# Fitting a minibinder to dihydroanticapsin 7-dehydrogenase

The surface that this 63-residue minibinder covers is made mostly of loops, with a few helices at its edges. It belongs to dihydroanticapsin 7-dehydrogenase from Gammaproteobacteria, and it mixes aromatic and aliphatic side chains with polar groups and exposed backbone.

Target sequence: MPEDFDFSGKTVLVTGGAQGIGRAIVEVFALRGARVMIADLRLTQAQALAEDLTARACQVEAVDIDLADATAVFKLVKGIERDWGRLDILIHNAGYFPLTPFVEITPSILDRTLAVNLSALFWLTQAALPMFQRQGSGCVLVTSSVTGPRVAYPGLSHYAASKAGVNGFIRNAALELAGYQVRVNGVEPGMIATPAMDNLGDDQVNGDIASRVPLGRLGTAEDIAGAMLFLASDLAAYITGQTIVVDGGSTLPEV

Starting binder: MIYKLDENISAINPGGGDSPPVIFLFEHKGKKVLADMRNASKLSDEERDIFLRAVKHFNADLQ

Co-folded model of the target and the binder:
């Protein structure tokens, strides 16, 4: 078996990489030899992560971006082309999801949700495509959700629409980009815990939450990052147009 | 994420704000309450007010 989790010589762009799932994705690729760009609106947090990983001999840089700004998205990817000359793996993980009852949805909330979660994916992928074509290879990964494609959640009609749209993009872009040897896939996370949960020290709260998940625990950001590593690896070479549900079985029970 | 709603009440989002579902844990009258949008109608009026104030902080933090 080749060493399929060695990303030395690969370049990776991660949106929303400053914290949470995005941070875990940045860490697992960087620690496996990839050169990683963190694109996040939260520049201070992104830079702190890049500095930490650089101190550990990783190659990580950070840039701020508002993904609702299409011009900024094209400039970001053009900058990667100018400075790095290649982009092997594009990971769109950023998401915008203010809890908003349906009757309170405004054009501003809906437009920003669609722009960040869905439209930015089009612009990132279009901007990267010239590099993918010259390379004869490319990998586009998206953090989708179980909310929208599979289940519903009150207060998230805008988010659910955007994530169902992401799954539509994944299928269709995979078909259209296959001729360029570009794979397009996604991960649908369920409920993911933060490290702050461990510091609460309350076994009853943790037990109540765990009872809602068939595998008996909340997912971690590392559970999602592991799926991203697999989908980006040569082990997934025949996988395109697909999503993997990583939710501990939470969407399987018949109520 | 811990949201201080007033001097006596804090709400904790165990999911960290990165993905739904969004759940809050808080303490009210000596009891721990686990609240989200799905059970909000079954909360007492006071518990629901605490939950909705936590939601406002969560939404503001996304910007």
């Amino acid at each position: 078996m080749p060493e399929d989790f060695d990303f030395s010589g690969k370049t990776v762009l991660v949106t929303g990489g400053a914290q949470g799932i995005g941070r875990a994705i940045v860490e697992v690729f960087a620690l496996r030899g990839a050169r990683v760009m963190i694109a996040d609106l939260r520049l201070t947090q992104a830079q702190a992560l890049a500095e930490d990983l650089t101190a550990r001999a990783c190659q990580v840089e950070a840039v701020d971006i508002d993904l609702a700004d299409a011009t900024a998205v094209f400039k970001l990817v053009k900058g990667i082309e100018r400075d790095w000359g290649r982009l092997d793996i594009l990971i769109h993980n950023a998401g915008y999801f203010p809890l908003t009852p349906f009757v309170e949805i405004t054009p501003s909330i809906l437009d920003r949700t669609l722009a960040v979660n869905l439209s930015a994916l089009f612009w990132l992928t279009q901007a990267a495509l010239p590099m993918f074509q010259r390379q004869g290879s490319g990998c586009v990964l998206v953090t989708s959700s179980v909310t929208g494609p599979r289940v519903a959640y009150p207060g998230l009609s805008h988010y659910a629409a955007s994530k169902a749209g992401v799954n539509g993009f994944i299928r269709n872009a995979a078909l259209e980009l296959a001729g360029y040897q570009v794979r397009v896939n996604g991960v649908e996370p369920g409920m993911i815990a933060t490290p702050a949960m461990d510091n609460l020290g309350d076994d009853q709260v943790n037990g109540d939450i765990a009872s809602r998940v068939p595998l008996g625990r909340l997912g971690t950001a590392e559970d999602i990052a592991g799926a991203m590593l697999f989908l980006a690896s040569d082990l997934a070479a025949y996988i395109t147009g697909q999503t993997i549900v990583v939710d501990g079985g939470s969407t399987l029970p018949e109520v | 994420m811990i949201y201080k709603l007033d001097e006596n009440i804090s709400a904790i989002n165990p999911g960290g704000g990165d993905s739904p579902p969004v759940i809050f844990l808080f303490e009210h009258k000596g009891k721990k309450v686990l609240a989200d949008m799905r059970n909000a109608s079954k909360l007492s009026d006071e518990e629901r007010d605490i939950f909705l104030r936590a939601v406002k902080h969560f939404n503001a933090d996304l910007q």

Every structure and outcome here is a computed prediction, with nothing measured in an assay. Each design is made from the best one so far, the parent, and replaces it only if predicted to bind better. Substitutions are always in the binder.

## L62Q

Leu62, near the binder's C-terminus, rests against target Tyr96, Phe97 and Pro98. What happens when it becomes a polar glutamine?

The design is predicted to bind better and becomes the parent. Gln62 keeps those contacts and adds a hydrogen bond to the backbone of Phe97. Its amide probably helps by pairing with a group that leucine's side chain cannot satisfy.

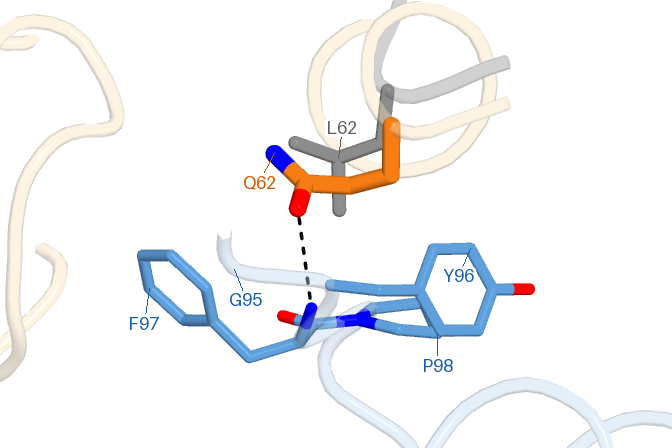
L62Q beside target Tyr96, Phe97 and Pro98, with the old side chain gray, the new one orange and target residues blue. These views use one predicted model apiece and draw its polar contacts as dashes; the text goes by what most predictions agree on, which may be fewer bonds.

## P14D+D18P+R38I

Pro14, in the binder's second strand, hydrogen-bonds through its backbone to target Thr194 and touches Met197. In the binder's loops, Asp18 bonds to the backbone of target Ile21, and Arg38 lies against target Tyr153 and Pro154, near the like-charged Arg212. How does changing all three play out?

Computed binding goes down. Ile38 removes the charge repulsion, but Asp14 loses the Thr194 bonds and Met197, while Pro18 trades Ile21 for Phe97 and Tyr159. Either loss could be responsible.

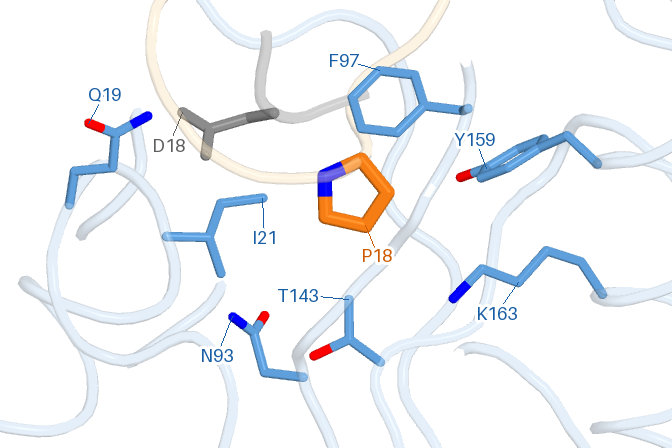
D18P with target Gln19, Ile21, Phe97 and Tyr159.

## Q62W

Gln62 lies along target Tyr96 to Pro98, bonded to the Phe97 backbone. How does a broad tryptophan ring compare?

It is predicted to bind worse. Trp62 reaches target Gly95 as well, but the hydrogen bond disappears, and binder Gln63 lets go of target Leu41 and Arg112. Together with the leucine result, this suggests that the polar bond matters more here than bulk.

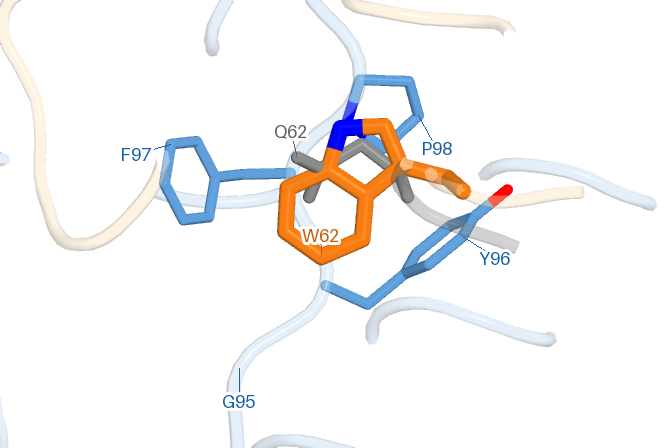
Q62W with target Gly95, Tyr96, Phe97 and Pro98.

## P20E+K32T+L34R

Binder Pro20 nestles among target Phe97, Thr147, Leu156 and Tyr159. On the fourth strand, Lys32 forms a salt bridge with target Asp202, and Leu34 touches target Ile209. What follows from rearranging the charges?

Predicted binding weakens. Glu20 hydrogen-bonds to Ser145 and Tyr159 but leaves Phe97 and Leu156. Thr32 cannot form the salt bridge, and Arg34 sits near target Arg212. Lost nonpolar contact and less favorable electrostatics may both contribute.

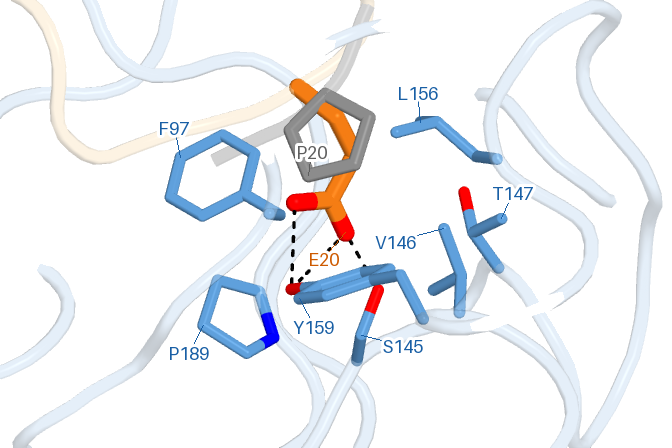
P20E with target Phe97, Ser145, Leu156 and Tyr159.

## P14V+G15A+G17R

Binder Pro14 sits by target Thr194 and Met197. Gly15 only grazes Met191, Ile192 and Thr194, and Gly17 brushes Phe97. What do larger side chains do here?

Computed binding goes up, and all three substitutions carry forward. Val14 keeps the Thr194 bonds and adds target Leu200, Ala15 makes only light contact, and Arg17 hydrogen-bonds to target Gln19. Binder Asn13 and Gly16 gain backbone bonds to Thr194 and Ile192, so the whole segment may be better seated, though no single substitution can take the credit.

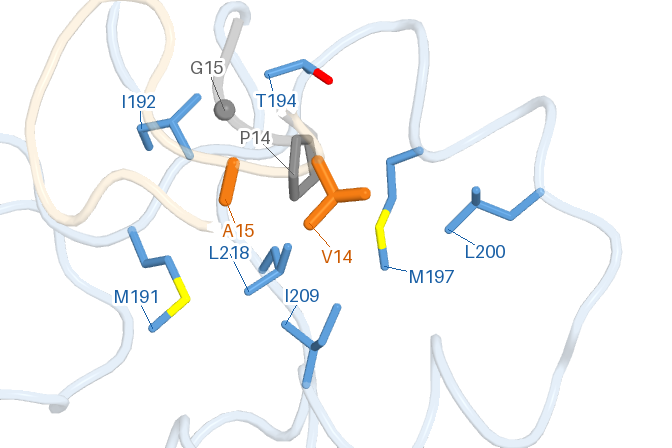
P14V+G15A with target Ile192, Thr194, Met197 and Leu200.

## D18V+V22S+Q63E

Binder Asp18 holds target Gly20 and Ile21, Val22 touches Leu99 and bonds through its backbone to Tyr153, and the terminal Gln63 meets Leu41 and Arg112. How do valine, serine and glutamate fare?

This design is predicted to bind far worse. Val18 moves to target Pro189, Ser22 loses Leu99, and Glu63 bonds to Tyr96 instead. Binder Pro20 also leaves Phe97, suggesting that the loop has shifted.

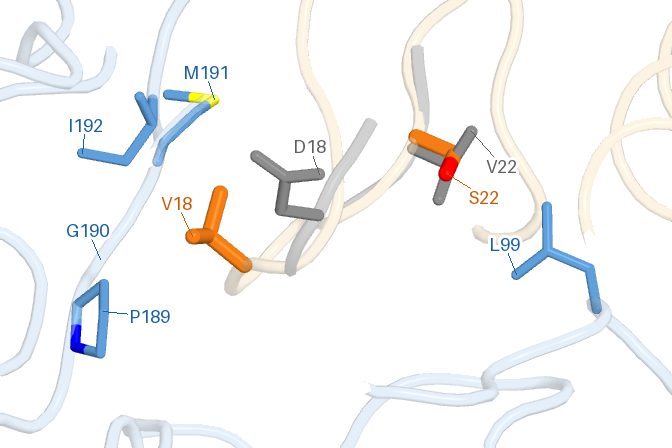
D18V+V22S with target Leu99, Pro189 and Met191, the old binder laid onto the new pose.

## D18L

Asp18 touches target Gly20 and hydrogen-bonds to the Ile21 backbone. What does leucine, similar in shape but nonpolar, do in its place?

Computed binding falls steeply. Leu18 makes only glancing contacts, and binder Arg17 loses its bond to target Gln19. This lone substitution isolates the aspartate, whose carboxylate probably anchors the loop by accepting a hydrogen bond from a backbone NH at the start of a target helix.

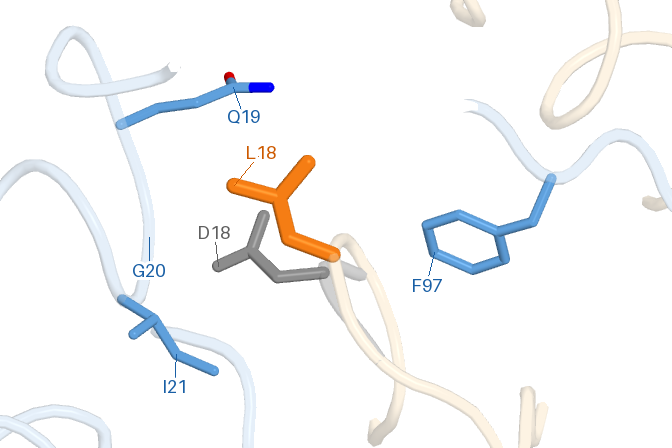
D18L with target Gln19, Gly20, Ile21 and Phe97.

## P21E+L34T+R38E

Binder Pro21 lies against target Tyr153 and Met191, Leu34 against Ile209, and Arg38 against Tyr153 and Pro154, near Arg212. What comes of two glutamates and a threonine?

The prediction is for much worse binding. Glu21 bonds to target Thr147 but gives up Met191, and Thr34 loses Ile209. Glu38 retains the packing without the repulsion, so the lost nonpolar contacts are the likelier cause.

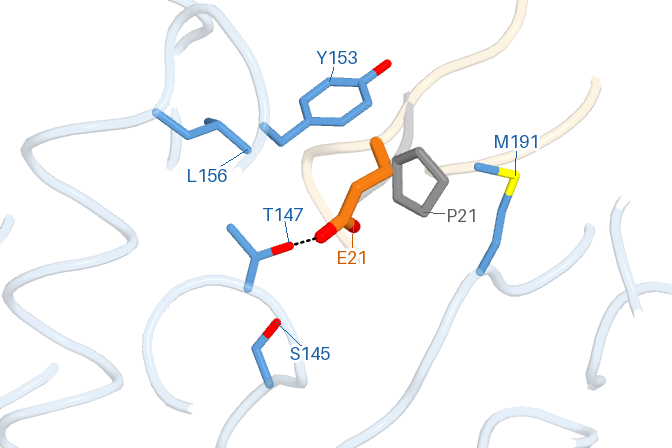
P21E with target Thr147, Tyr153 and Met191.

## V14W+D18H+N59W

Binder Val14 meets target Thr194, Met197 and Leu200, and Asp18 bonds to Ile21. Asn59, in the binder's helix, touches target Pro98 and bonds to the Leu99 backbone. What if all three become aromatic?

Computed binding drops sharply, and the binder cannot be placed reliably, so its contacts offer no explanation. Losing Asp18 might suffice, and the tryptophans could add crowding.

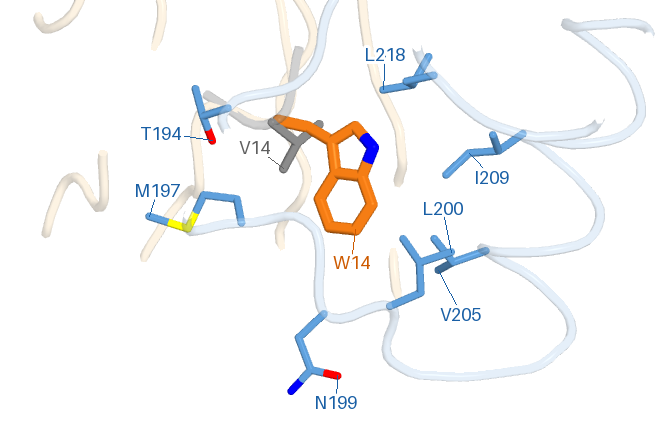
V14W, in an uncertain pose, with target Thr194, Met197 and Leu200.

## V22A+L34N+N59H

Binder Val22 and Asn59 both touch target Leu99, while Leu34 rests on Ile209. How does the interface respond to alanine, asparagine and histidine?

The design is predicted to bind much worse. Ala22 no longer reaches Leu99, but Asn34 and His59 preserve their predecessors' contacts. Thinner nonpolar packing may contribute, though the contacts hardly explain so large a drop.

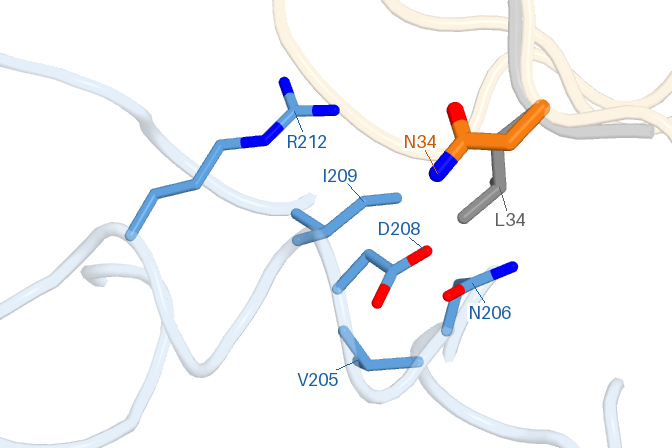
L34N with target Val205, Ile209 and Arg212.

## S19A+M37Q+A60E

Binder Ser19 skims target Tyr159, Pro189 and their neighbors. Met37 lies across target Leu99, Tyr153 and Pro154, and Ala60 has no lasting partner. Which way does this combination go?

Computed binding goes down. Ala19 touches little, and Glu60 stays clear of the target. Gln37 loses Leu99 and the backbone bond to Tyr153, hinting that this patch prefers methionine's flexible, nonpolar chain.

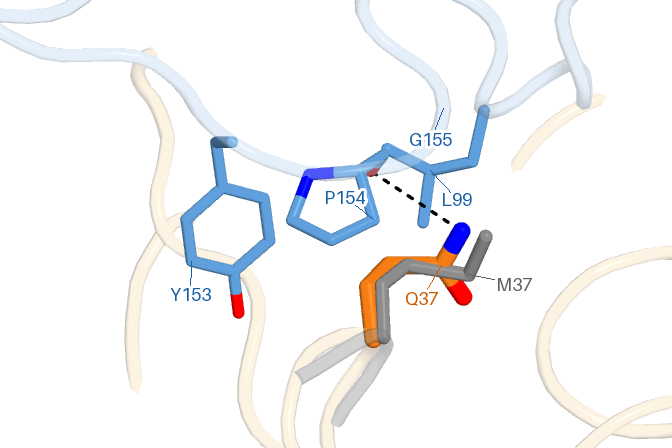
M37Q with target Leu99, Tyr153 and Pro154.

## N13L+V22P+L25V

Binder Asn13 bonds through its backbone to target Thr194. Val22 meets Leu99 and Tyr153, and Leu25, on the third strand, touches Leu200 and Val205. What do three nonpolar replacements bring?

They are predicted to bind better together, and this design becomes the parent. Leu13 adds packing against Thr194, and binder Lys32 gains a bond to the Leu200 backbone. Pro22 keeps Leu99 without the Tyr153 bond, and Val25 keeps only Leu200. With several contacts lost, the gain is hard to explain, although another proline may stiffen the loop favorably.

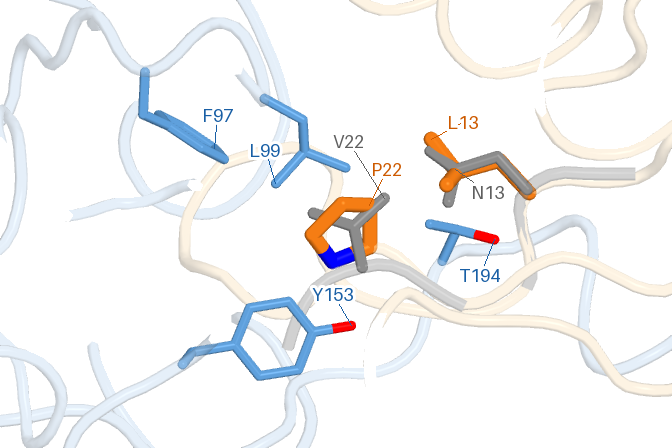
V22P+N13L with target Leu99, Tyr153 and Thr194.

## A15V+P22E+M37Q

Binder Ala15 lightly touches target Ile192 to Thr194 and Leu218. Pro22 and Met37 share target Leu99, with Met37 also on Tyr153 and Pro154. Where does this set of substitutions lead?

Predicted binding is far weaker. Glu22 and Gln37 both contact Tyr153 but abandon Leu99. Val15 reaches Met191 and Leu218, while binder Gly16 loses its backbone bond to Ile192. Disruption at either site could matter.

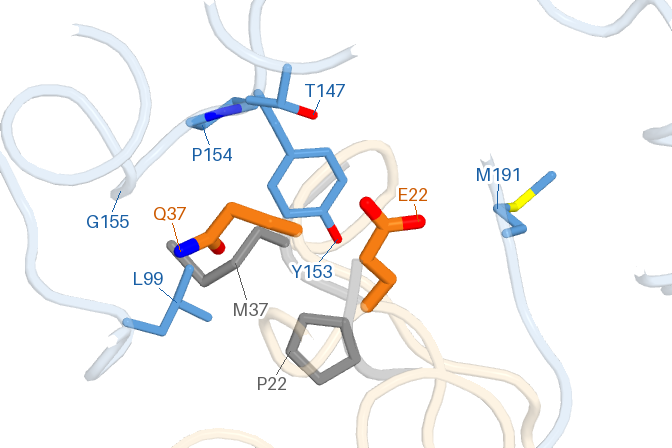
M37Q+P22E with target Leu99, Tyr153 and Pro154.

## V14P+A15T+R38L

Binder Val14 pairs with target Thr194 and touches Met197 and Leu200, Ala15 grazes Leu218, and Arg38 rests on Tyr153. What happens when proline returns alongside threonine and leucine?

Computed binding is essentially unchanged, so the parent stays. Pro14 adds target Ile209, Leu38 adds Pro154, and Thr15 bonds to the Ile192 backbone as binder Gly16 loses its own bond there. Gains and losses may simply cancel.

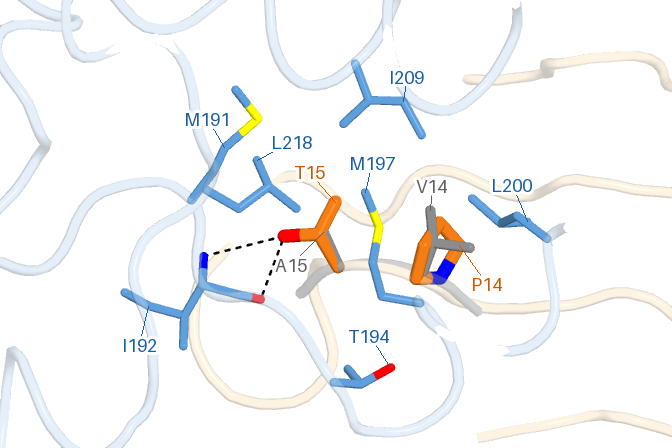
V14P+A15T with target Ile192, Thr194, Ile209 and Leu218.

## S19D+P22D+I23M

Binder Ser19 touches target Pro189, Pro22 touches Leu99, and Ile23 just reaches Met191 and Arg212. What is the effect of two aspartates and a methionine?

Computed binding goes down a long way. Yet Asp19 bonds to target Tyr159, Asp22 keeps Leu99 and bonds to Tyr153, and Met23 reaches Ile209. The contacts do not explain the fall, but partly burying two carboxylates could be costly.

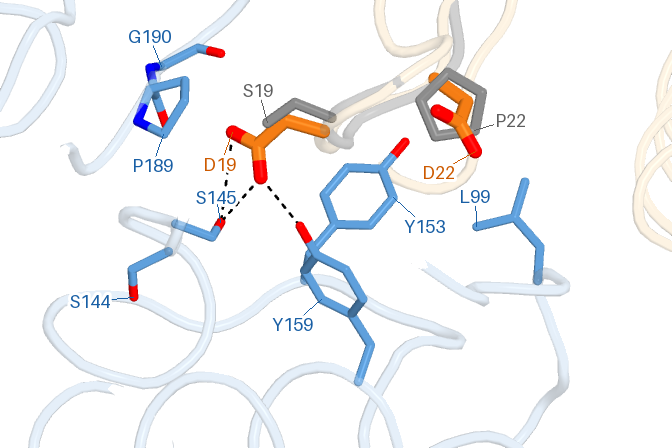
S19D+P22D with target Leu99, Tyr153, Tyr159 and Pro189.

## P21F+P22R+F58Y

Binder Pro21 meets target Tyr153 and Met191, Pro22 meets Leu99, and helical Phe58 lies on Phe97. How do larger residues fare at each?

The design is predicted to bind far worse. All three keep their partners, with Arg22 adding a Tyr153 bond and Tyr58 reaching Leu99. Binder Pro20, however, loses Phe97 and Leu156, so replacing its neighboring prolines probably distorts the loop.

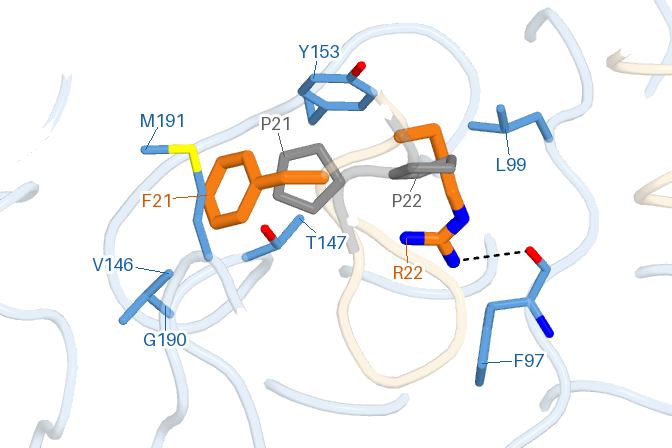
P22R+P21F with target Phe97, Leu99, Tyr153 and Met191.

## What the target wants

The best design carries N13L+P14V+G15A+G17R+V22P+L25V+L62Q. It is predicted to bind far better than the starting binder, with a confidently modelled interface.

Final binder: MIYKLDENISAILVAGRDSPPPIFVFEHKGKKVLADMRNASKLSDEERDIFLRAVKHFNADQQ

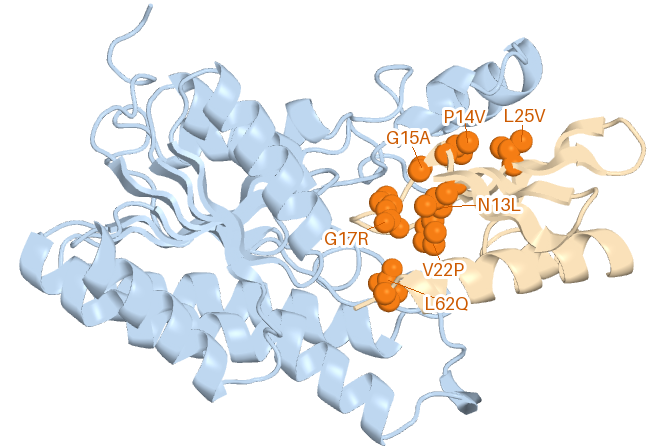
The final complex, with the target pale blue, the binder pale orange and side chains that differ from the start as orange spheres.

The clearest preferences in the predictions are for polar side chains that reach the target's backbone: binder Asp18 at target Ile21, and Gln62 at Phe97. Leucine at either position, or tryptophan at 62, is disfavored.

The remaining lessons come from combined substitutions and are less certain. The predictions favor a binder segment from 13 to 16 whose backbone meets target Ile192 and Thr194, with valine or proline at 14 against Met197 and Leu200. They favor compact prolines at binder positions 20 to 22, among target Phe97, Leu99, Tyr153, Leu156, Tyr159 and Met191. Nonpolar Leu34 and Met37 suit target Ile209 and Leu99 respectively, while binder position 38 appears more tolerant.

Avoid putting charges into the binder's 19 to 22 stretch or trading its nonpolar contacts for hydrogen bonds, since every design that does so is predicted to bind worse.